# Minibinder variants against a VHL beta domain protein from Digenea

A phenylalanine on one of the target's strands sat at the centre of this binding site, surrounded by side chains from three helices and a loop of an 80-residue minibinder. The target was the von Hippel-Lindau (VHL) disease tumour suppressor beta domain-containing protein from Digenea. All structures and outcomes here were predicted by computation and were not checked by experiment.

Target sequence: MNGHTLRSSSDTNPVTITFSNESSWNVLLLWYDYEGRCVLYASIRSGRTCSLFSFLTHPWVAVDAISFCPMSLTVSGRTDDADAGPQERTSLCVFIPSERYLSSQQPSTISVSIKLPVLSLADLCKRRVQTMLPPDCIRQLDLPQLLINTLLRPLTVPWDRLATNRT

Starting binder: MKTEKELFKEFLEEMKERFPNPGNLEIMDAGLEKVDEIVFDPEANLNADAYDDPDNPNYYYRFFPRPFDNFLRRYEKENR

Co-folded model of the target and the binder:
Amino acid sequence: MNGHTLRSSSDTNPVTITFSNESSWNVLLLWYDYEGRCVLYASIRSGRTCSLFSFLTHPWVAVDAISFCPMSLTVSGRTDDADAGPQERTSLCVFIPSERYLSSQQPSTISVSIKLPVLSLADLCKRRVQTMLPPDCIRQLDLPQLLINTLLRPLTVPWDRLATNRT
Amino acid sequence: MKTEKELFKEFLEEMKERFPNPGNLEIMDAGLEKVDEIVFDPEANLNADAYDDPDNPNYYYRFFPRPFDNFLRRYEKENR
């Protein structure tokens, strides 16, 4: 088994997932298909939700619509509610539905919050420049070329394989 | 050859048989009820804000894109 290759591998255990964009950024919701391709599923504006039917094993990520920076994902739970068992809030880069997130109640519904990632000051400045200036203007800044090169480079997702509804 | 609408109906009926819990059935029945109003256009469905409303018929198409895509691949393979 290739444990570091993200892909969907099963369609026998259904779940419903509600992604809530709790960040101030617009995000793109991405799904890894059965061949490991990253597929754009939807855009989710700040403060909005997206509900969908999925299965265990299916990997999901969210990225900033501007910089493509991976967003932080948290499976929702209540850590101080005596009626619900202890819930450990986990900050994830990739959400993969698994049995540990399922409740005994049906339907199997999982709530995932999309939050701002923890970024360095340099990363925040990079994103700010990228939102304010087109690439041609970035190239003309009076800065060292190495720094200009980092400002032109997106924070990574391998977008060359992204296909909307490819057949 | 069946239309995408006909295939989506068959898909939802198959999903109801495979996953008959009440929450799934409710969503799938709502999708069947609105299927004639669904616009089967993947680009139109990428804008979550425009279709992230259960009163919008395309919400139900968007709710199942991965399972339905698998169903379509299977149908195309069987009907080549």

In the starting complex, that phenylalanine, target F53, touched binder M15, F19, M28, F63, F64 and P67. Binder R18 reached the target loop at D11, while binder residues 46 to 52 ran along the target from L40 to C50. Each variant was made from the working design, meaning the best design up to that point, and compared with it. Edits always refer to binder positions.

## Target F53 and the neighbouring D11 loop

With N24Y applied, predicted binding to the target was enhanced. The asparagine in binder helix 2 had only grazed target P14 and F53, whereas the tyrosine lay against both and against P107. An aromatic ring plausibly covered this nonpolar patch better than a small amide. Elsewhere, binder R18 gained a salt bridge to target D11, and binder M28 lost contact with target F53. The edit entered the working design.

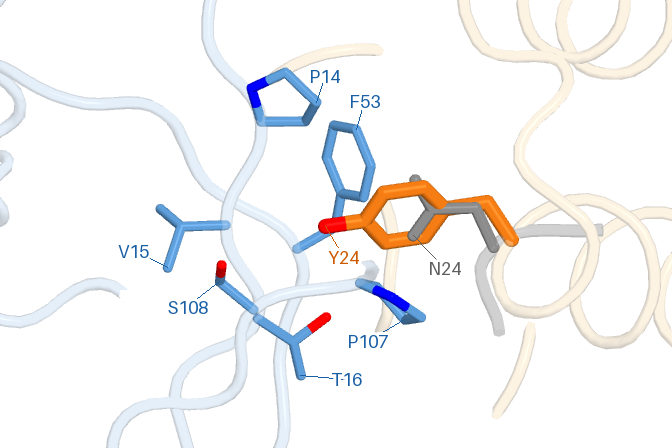
N24Y beside target P14, F53 and P107, with the old side chain in gray, the new one in orange and target residues in blue. Only one of the repeated predictions is pictured each time, with dashes for its possible hydrogen bonds; a bond that most other predictions lack is treated as absent in the text.

When R18K was modeled, the stability of the complex was essentially unaffected. The arginine in helix 1 had made both a salt bridge with target D11 and a hydrogen bond to its backbone, while the lysine held no lasting contact. Keeping a long, positive side chain may have been enough, or new contacts elsewhere, such as binder R66 with target H58, may have compensated. The working design kept R18.

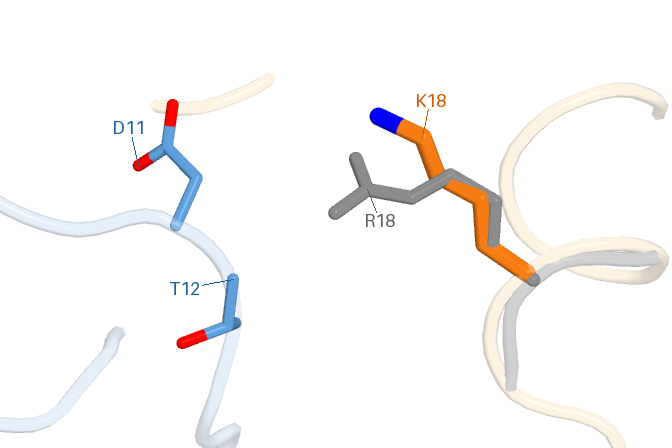
R18K beside target D11 and T12.

Against the working design, F64P likely lost on binding by a wide margin. The phenylalanine in helix 4 had rested against target F53, and the proline variant could not be placed reliably on the target. Proline removes both the aromatic ring and the backbone NH, so lost packing and a distorted helix were both possible causes.

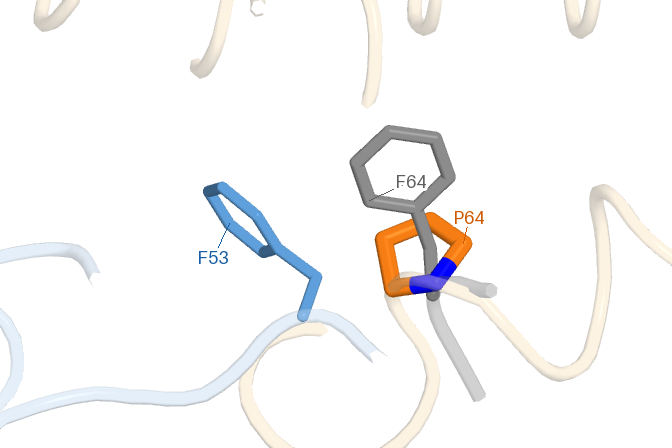
F64P next to target F53.

With F19A applied, predicted binding was sharply reduced. This loop phenylalanine had spanned target P14, F53 and F55, and no dependable binding arrangement emerged without it. A methyl group was presumably far too small to cover that hydrophobic surface.

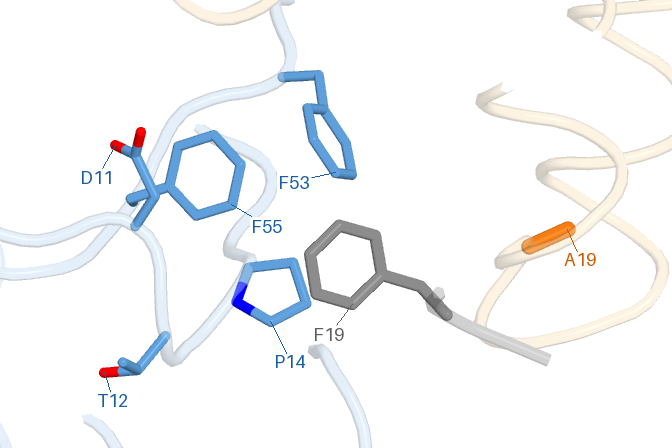
F19A with target P14, F53 and F55.

When F19I was modeled at the same position, the complex was destabilized, though less than with alanine. Isoleucine still met target P14 and F53 but no longer reached F55, and new hydrogen bonds from binder Y24 to target T16 did not make up the difference. The series suggested that hydrophobic bulk helped and that the reach of a ring helped more. F19 stayed.

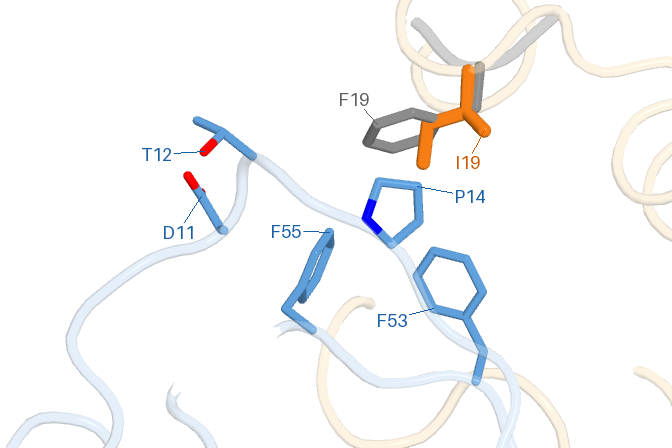
F19I with target P14, F53 and F55.

Compared with the working design, F63W likely lost on binding. Like the phenylalanine in helix 4, tryptophan touched target T16, S51, L52 and F53 and made a main-chain hydrogen bond with F53, so its own contacts did not explain the loss. The larger ring may have shifted the fit, since binder D49 stopped resting on target R45 and binder M28 returned to target F53.

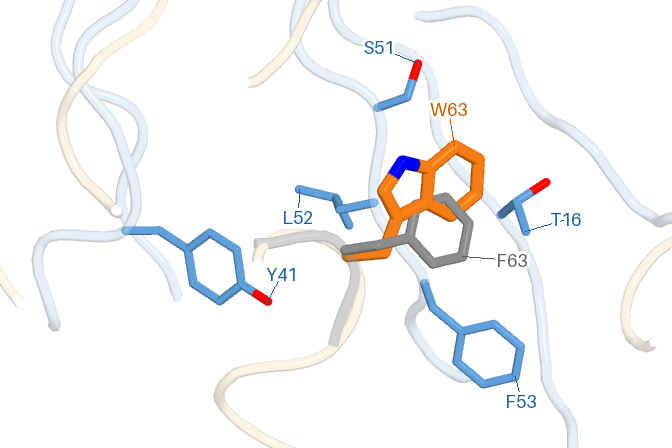
F63W among target T16, S51, L52 and F53.

## The flanking loops and the strand around target L52

With G23V applied, binding was presumably maintained. The glycine in helix 2 had only brushed target P107, and valine made fuller contact with it. That added nonpolar contact brought no clear predicted benefit, and the edit was not carried forward.

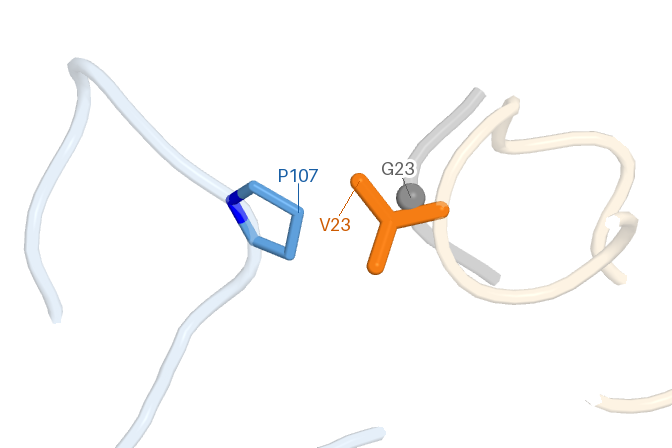
G23V next to target P107.

When R18H was modeled, the complex was strongly destabilized. Arginine had engaged target D11, but the histidine variant had no trustworthy placement from which to read contacts. Histidine is shorter than arginine or lysine and mostly uncharged at neutral pH, which could explain why it fared much worse than lysine near this acidic residue.

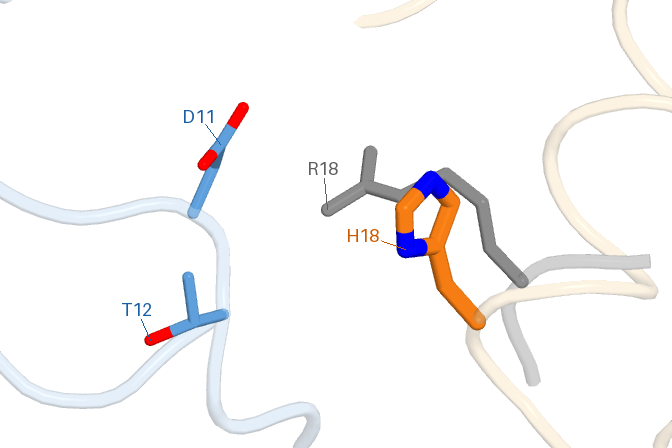
R18H laid onto the earlier design's pose, with target D11 and T12.

Against the working design, N21V likely won on binding. Both the asparagine and the valine in this binder loop leaned on target Q106. The visible change came nearby, where binder Y24 gained hydrogen bonds to the side chain and backbone of target T16. The branched valine may have steadied the loop, although the same bonds had appeared with F19I and so did not guarantee a gain. The working design became N21V+N24Y.

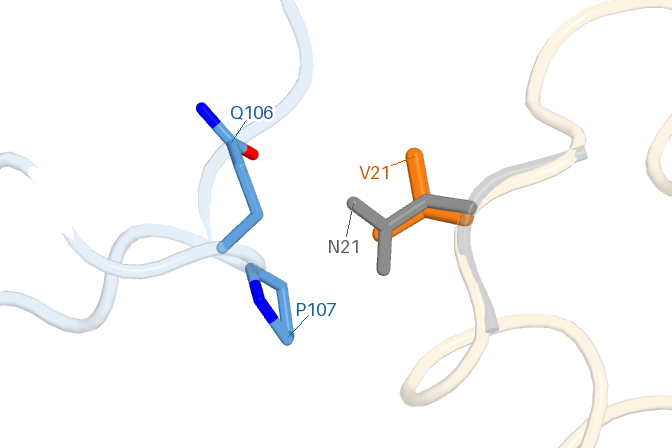
N21V beside target Q106 and P107.

With N47D applied, predicted binding stayed about level. The asparagine in helix 3 had no persistent partner, while aspartate formed a salt bridge with target R45. Meanwhile, binder D52 lost its contact with target C50 and its hydrogen bond to the S51 backbone. These changes may have cancelled out, and N47 was retained.

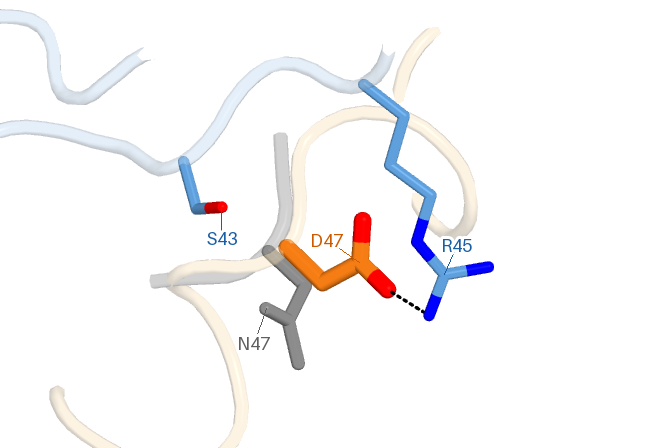
N47D near target S43 and R45.

When F63L was modeled, the complex was destabilized. Leucine preserved the main-chain hydrogen bond with target F53 and still touched S51 and L52, but it no longer packed against T16 or F53. Binder F19 also lost contact with target F53, and binder Y24 lost its bonds to target T16. With both a larger and a smaller residue faring worse, phenylalanine appeared to be the closest fit.

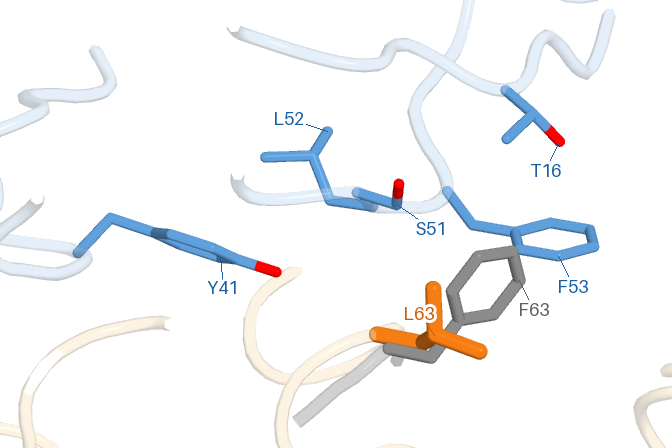
F63L among target T16, S51, L52 and F53.

Set against the working design, R18S likely lost heavily on binding. A short, neutral serine replaced the arginine that had reached target D11, and the binder's position became uncertain. Together with the lysine and histidine variants, this pointed to a need for length, positive charge or both at position 18.

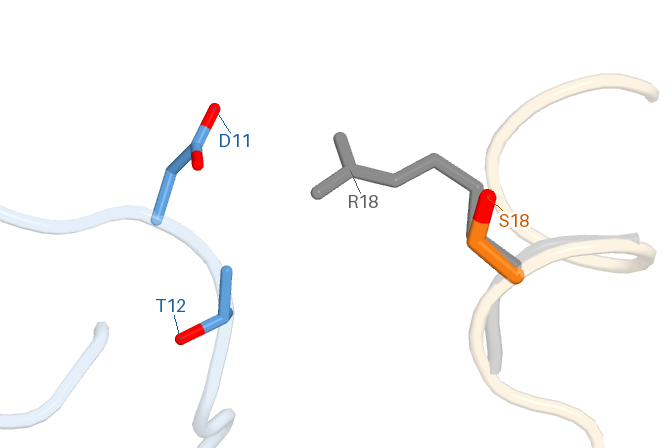
R18S laid onto the earlier design's pose, with target D11 and T12.

## The stretch from target L40 to R48 and the P14 patch

With P65R applied, predicted binding was enhanced. Proline and arginine both lay against target Y41, and no other contact change accounted for the gain. Arginine might have suited the backbone of helix 4 better, or its long side chain might have interacted more favorably with the aromatic ring. The working design became N21V+N24Y+P65R.

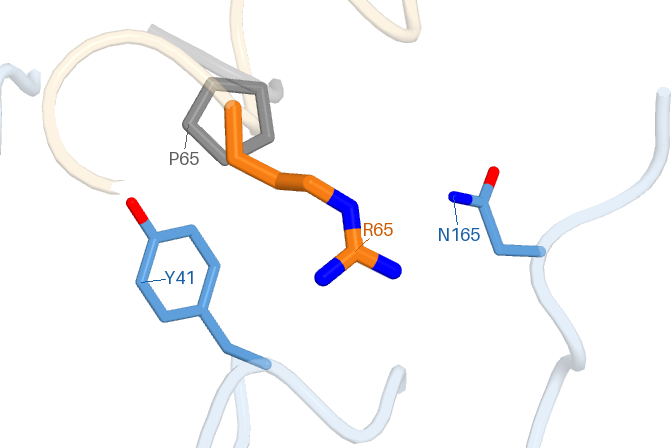
P65R with target Y41 and N165.

When Y24I was modeled, the complex was greatly destabilized. Tyrosine had covered target P14, F53 and P107 and hydrogen-bonded to T16. The isoleucine variant docked differently, with residue 24 against target F68. Hydrophobicity alone was apparently insufficient here, and branching close to the backbone may have fitted poorly in helix 2.

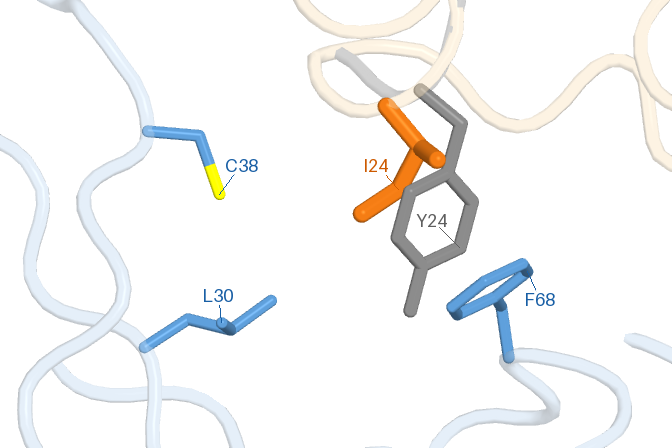
Y24I with the old binder laid onto the new pose, showing target L30, C38 and F68.

Against the working design, L46E likely tied on binding. Glutamate in helix 3 kept the leucine's contact with target L40, probably through its methylene groups, and added a main-chain hydrogen bond with target S43. Binder N70 gained hydrogen bonds to target D11 and Y34, while binder R18 lost its salt bridge. The position seemed to tolerate a charge, but the edit was not kept.

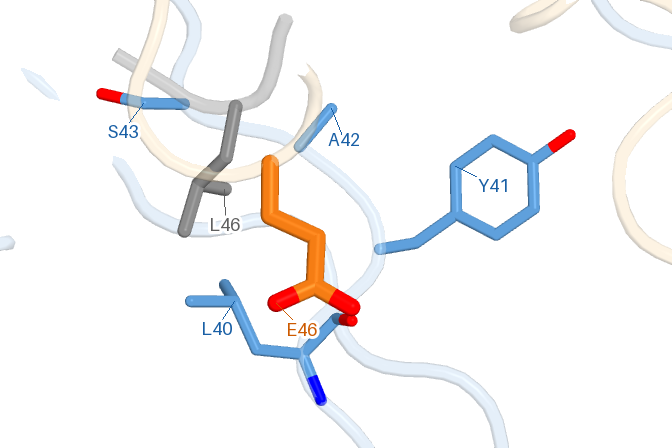
L46E along target L40, Y41, A42 and S43.

With Y24D applied, binding was presumably maintained. Aspartate gave up the tyrosine's packing and hydrogen bonds and only skimmed target T16 and F53, and binder R18 lost its salt bridge. Gains elsewhere may have compensated: binder L46 met target Y41, and binder D49 and A50 hydrogen-bonded to the backbone of target R45 and S43, respectively. A ring at position 24 thus appeared dispensable in this background, although Y24 stayed in the working design.

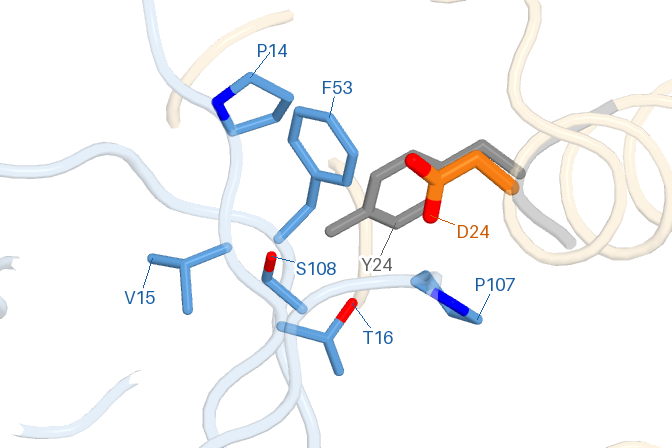
Y24D beside target P14, T16, F53 and P107.

When D49Y was modeled, the stability of the complex was about unchanged. The loop aspartate had formed salt bridges with target R45 and R48. Tyrosine instead hydrogen-bonded to target N26 and lay across N26, S43, I44 and R45, while binder A50 and D52 gained main-chain bonds to the target. Trading charge pairs for these contacts seemed an even exchange, and D49 was retained.

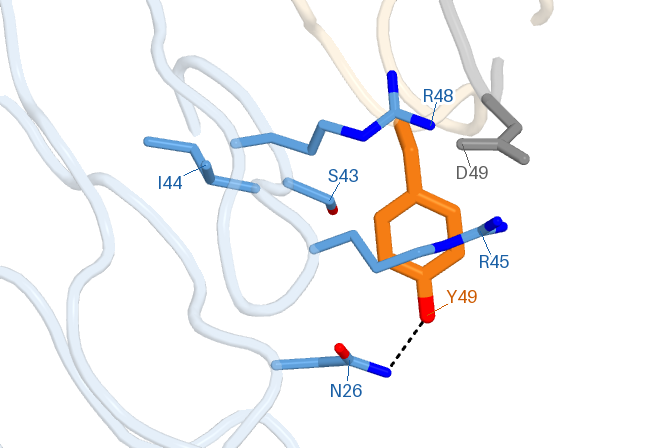
D49Y among target N26, S43, I44, R45 and R48.

## The whole interface

The best design overall was N21V+N24Y+P65R. It was predicted to bind far better than the starting binder, and its interface was modeled with confidence.

Final binder: MKTEKELFKEFLEEMKERFPVPGYLEIMDAGLEKVDEIVFDPEANLNADAYDDPDNPNYYYRFFRRPFDNFLRRYEKENR

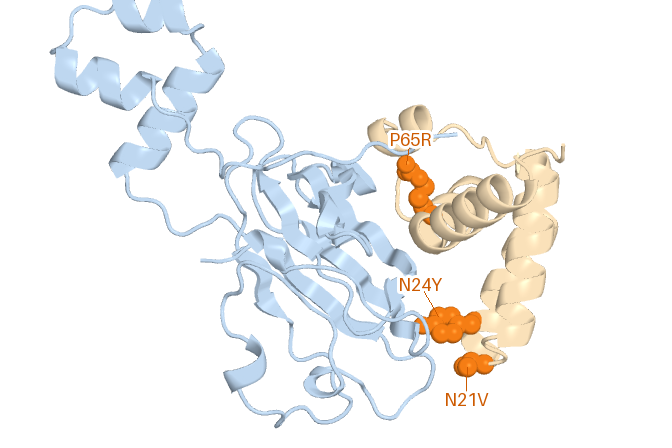
The final complex, with the target in pale blue, the binder in pale orange and the side chains of N21V+N24Y+P65R as orange spheres.

The predictions favored a binder that surrounded target F53 with aromatic rings. Phenylalanine was the best residue tried at binder positions 19, 63 and 64, although 64 was compared only with proline. Position 18, facing target D11, called for a long, positive side chain, either arginine or lysine. Around this core, the predictions favored valine at binder position 21 against target Q106, arginine at 65 against target Y41, and tyrosine at 24 over target P14 and P107, where aspartate did about as well once V21 and R65 were present.

The changes to avoid in the binder, on these predictions, were smaller aliphatic residues at 19, leucine or tryptophan at 63, proline at 64, histidine or serine at 18, and isoleucine at 24. Binder positions 23, 46, 47 and 49 each accepted the substitution tried, but their new contacts did not improve predicted binding.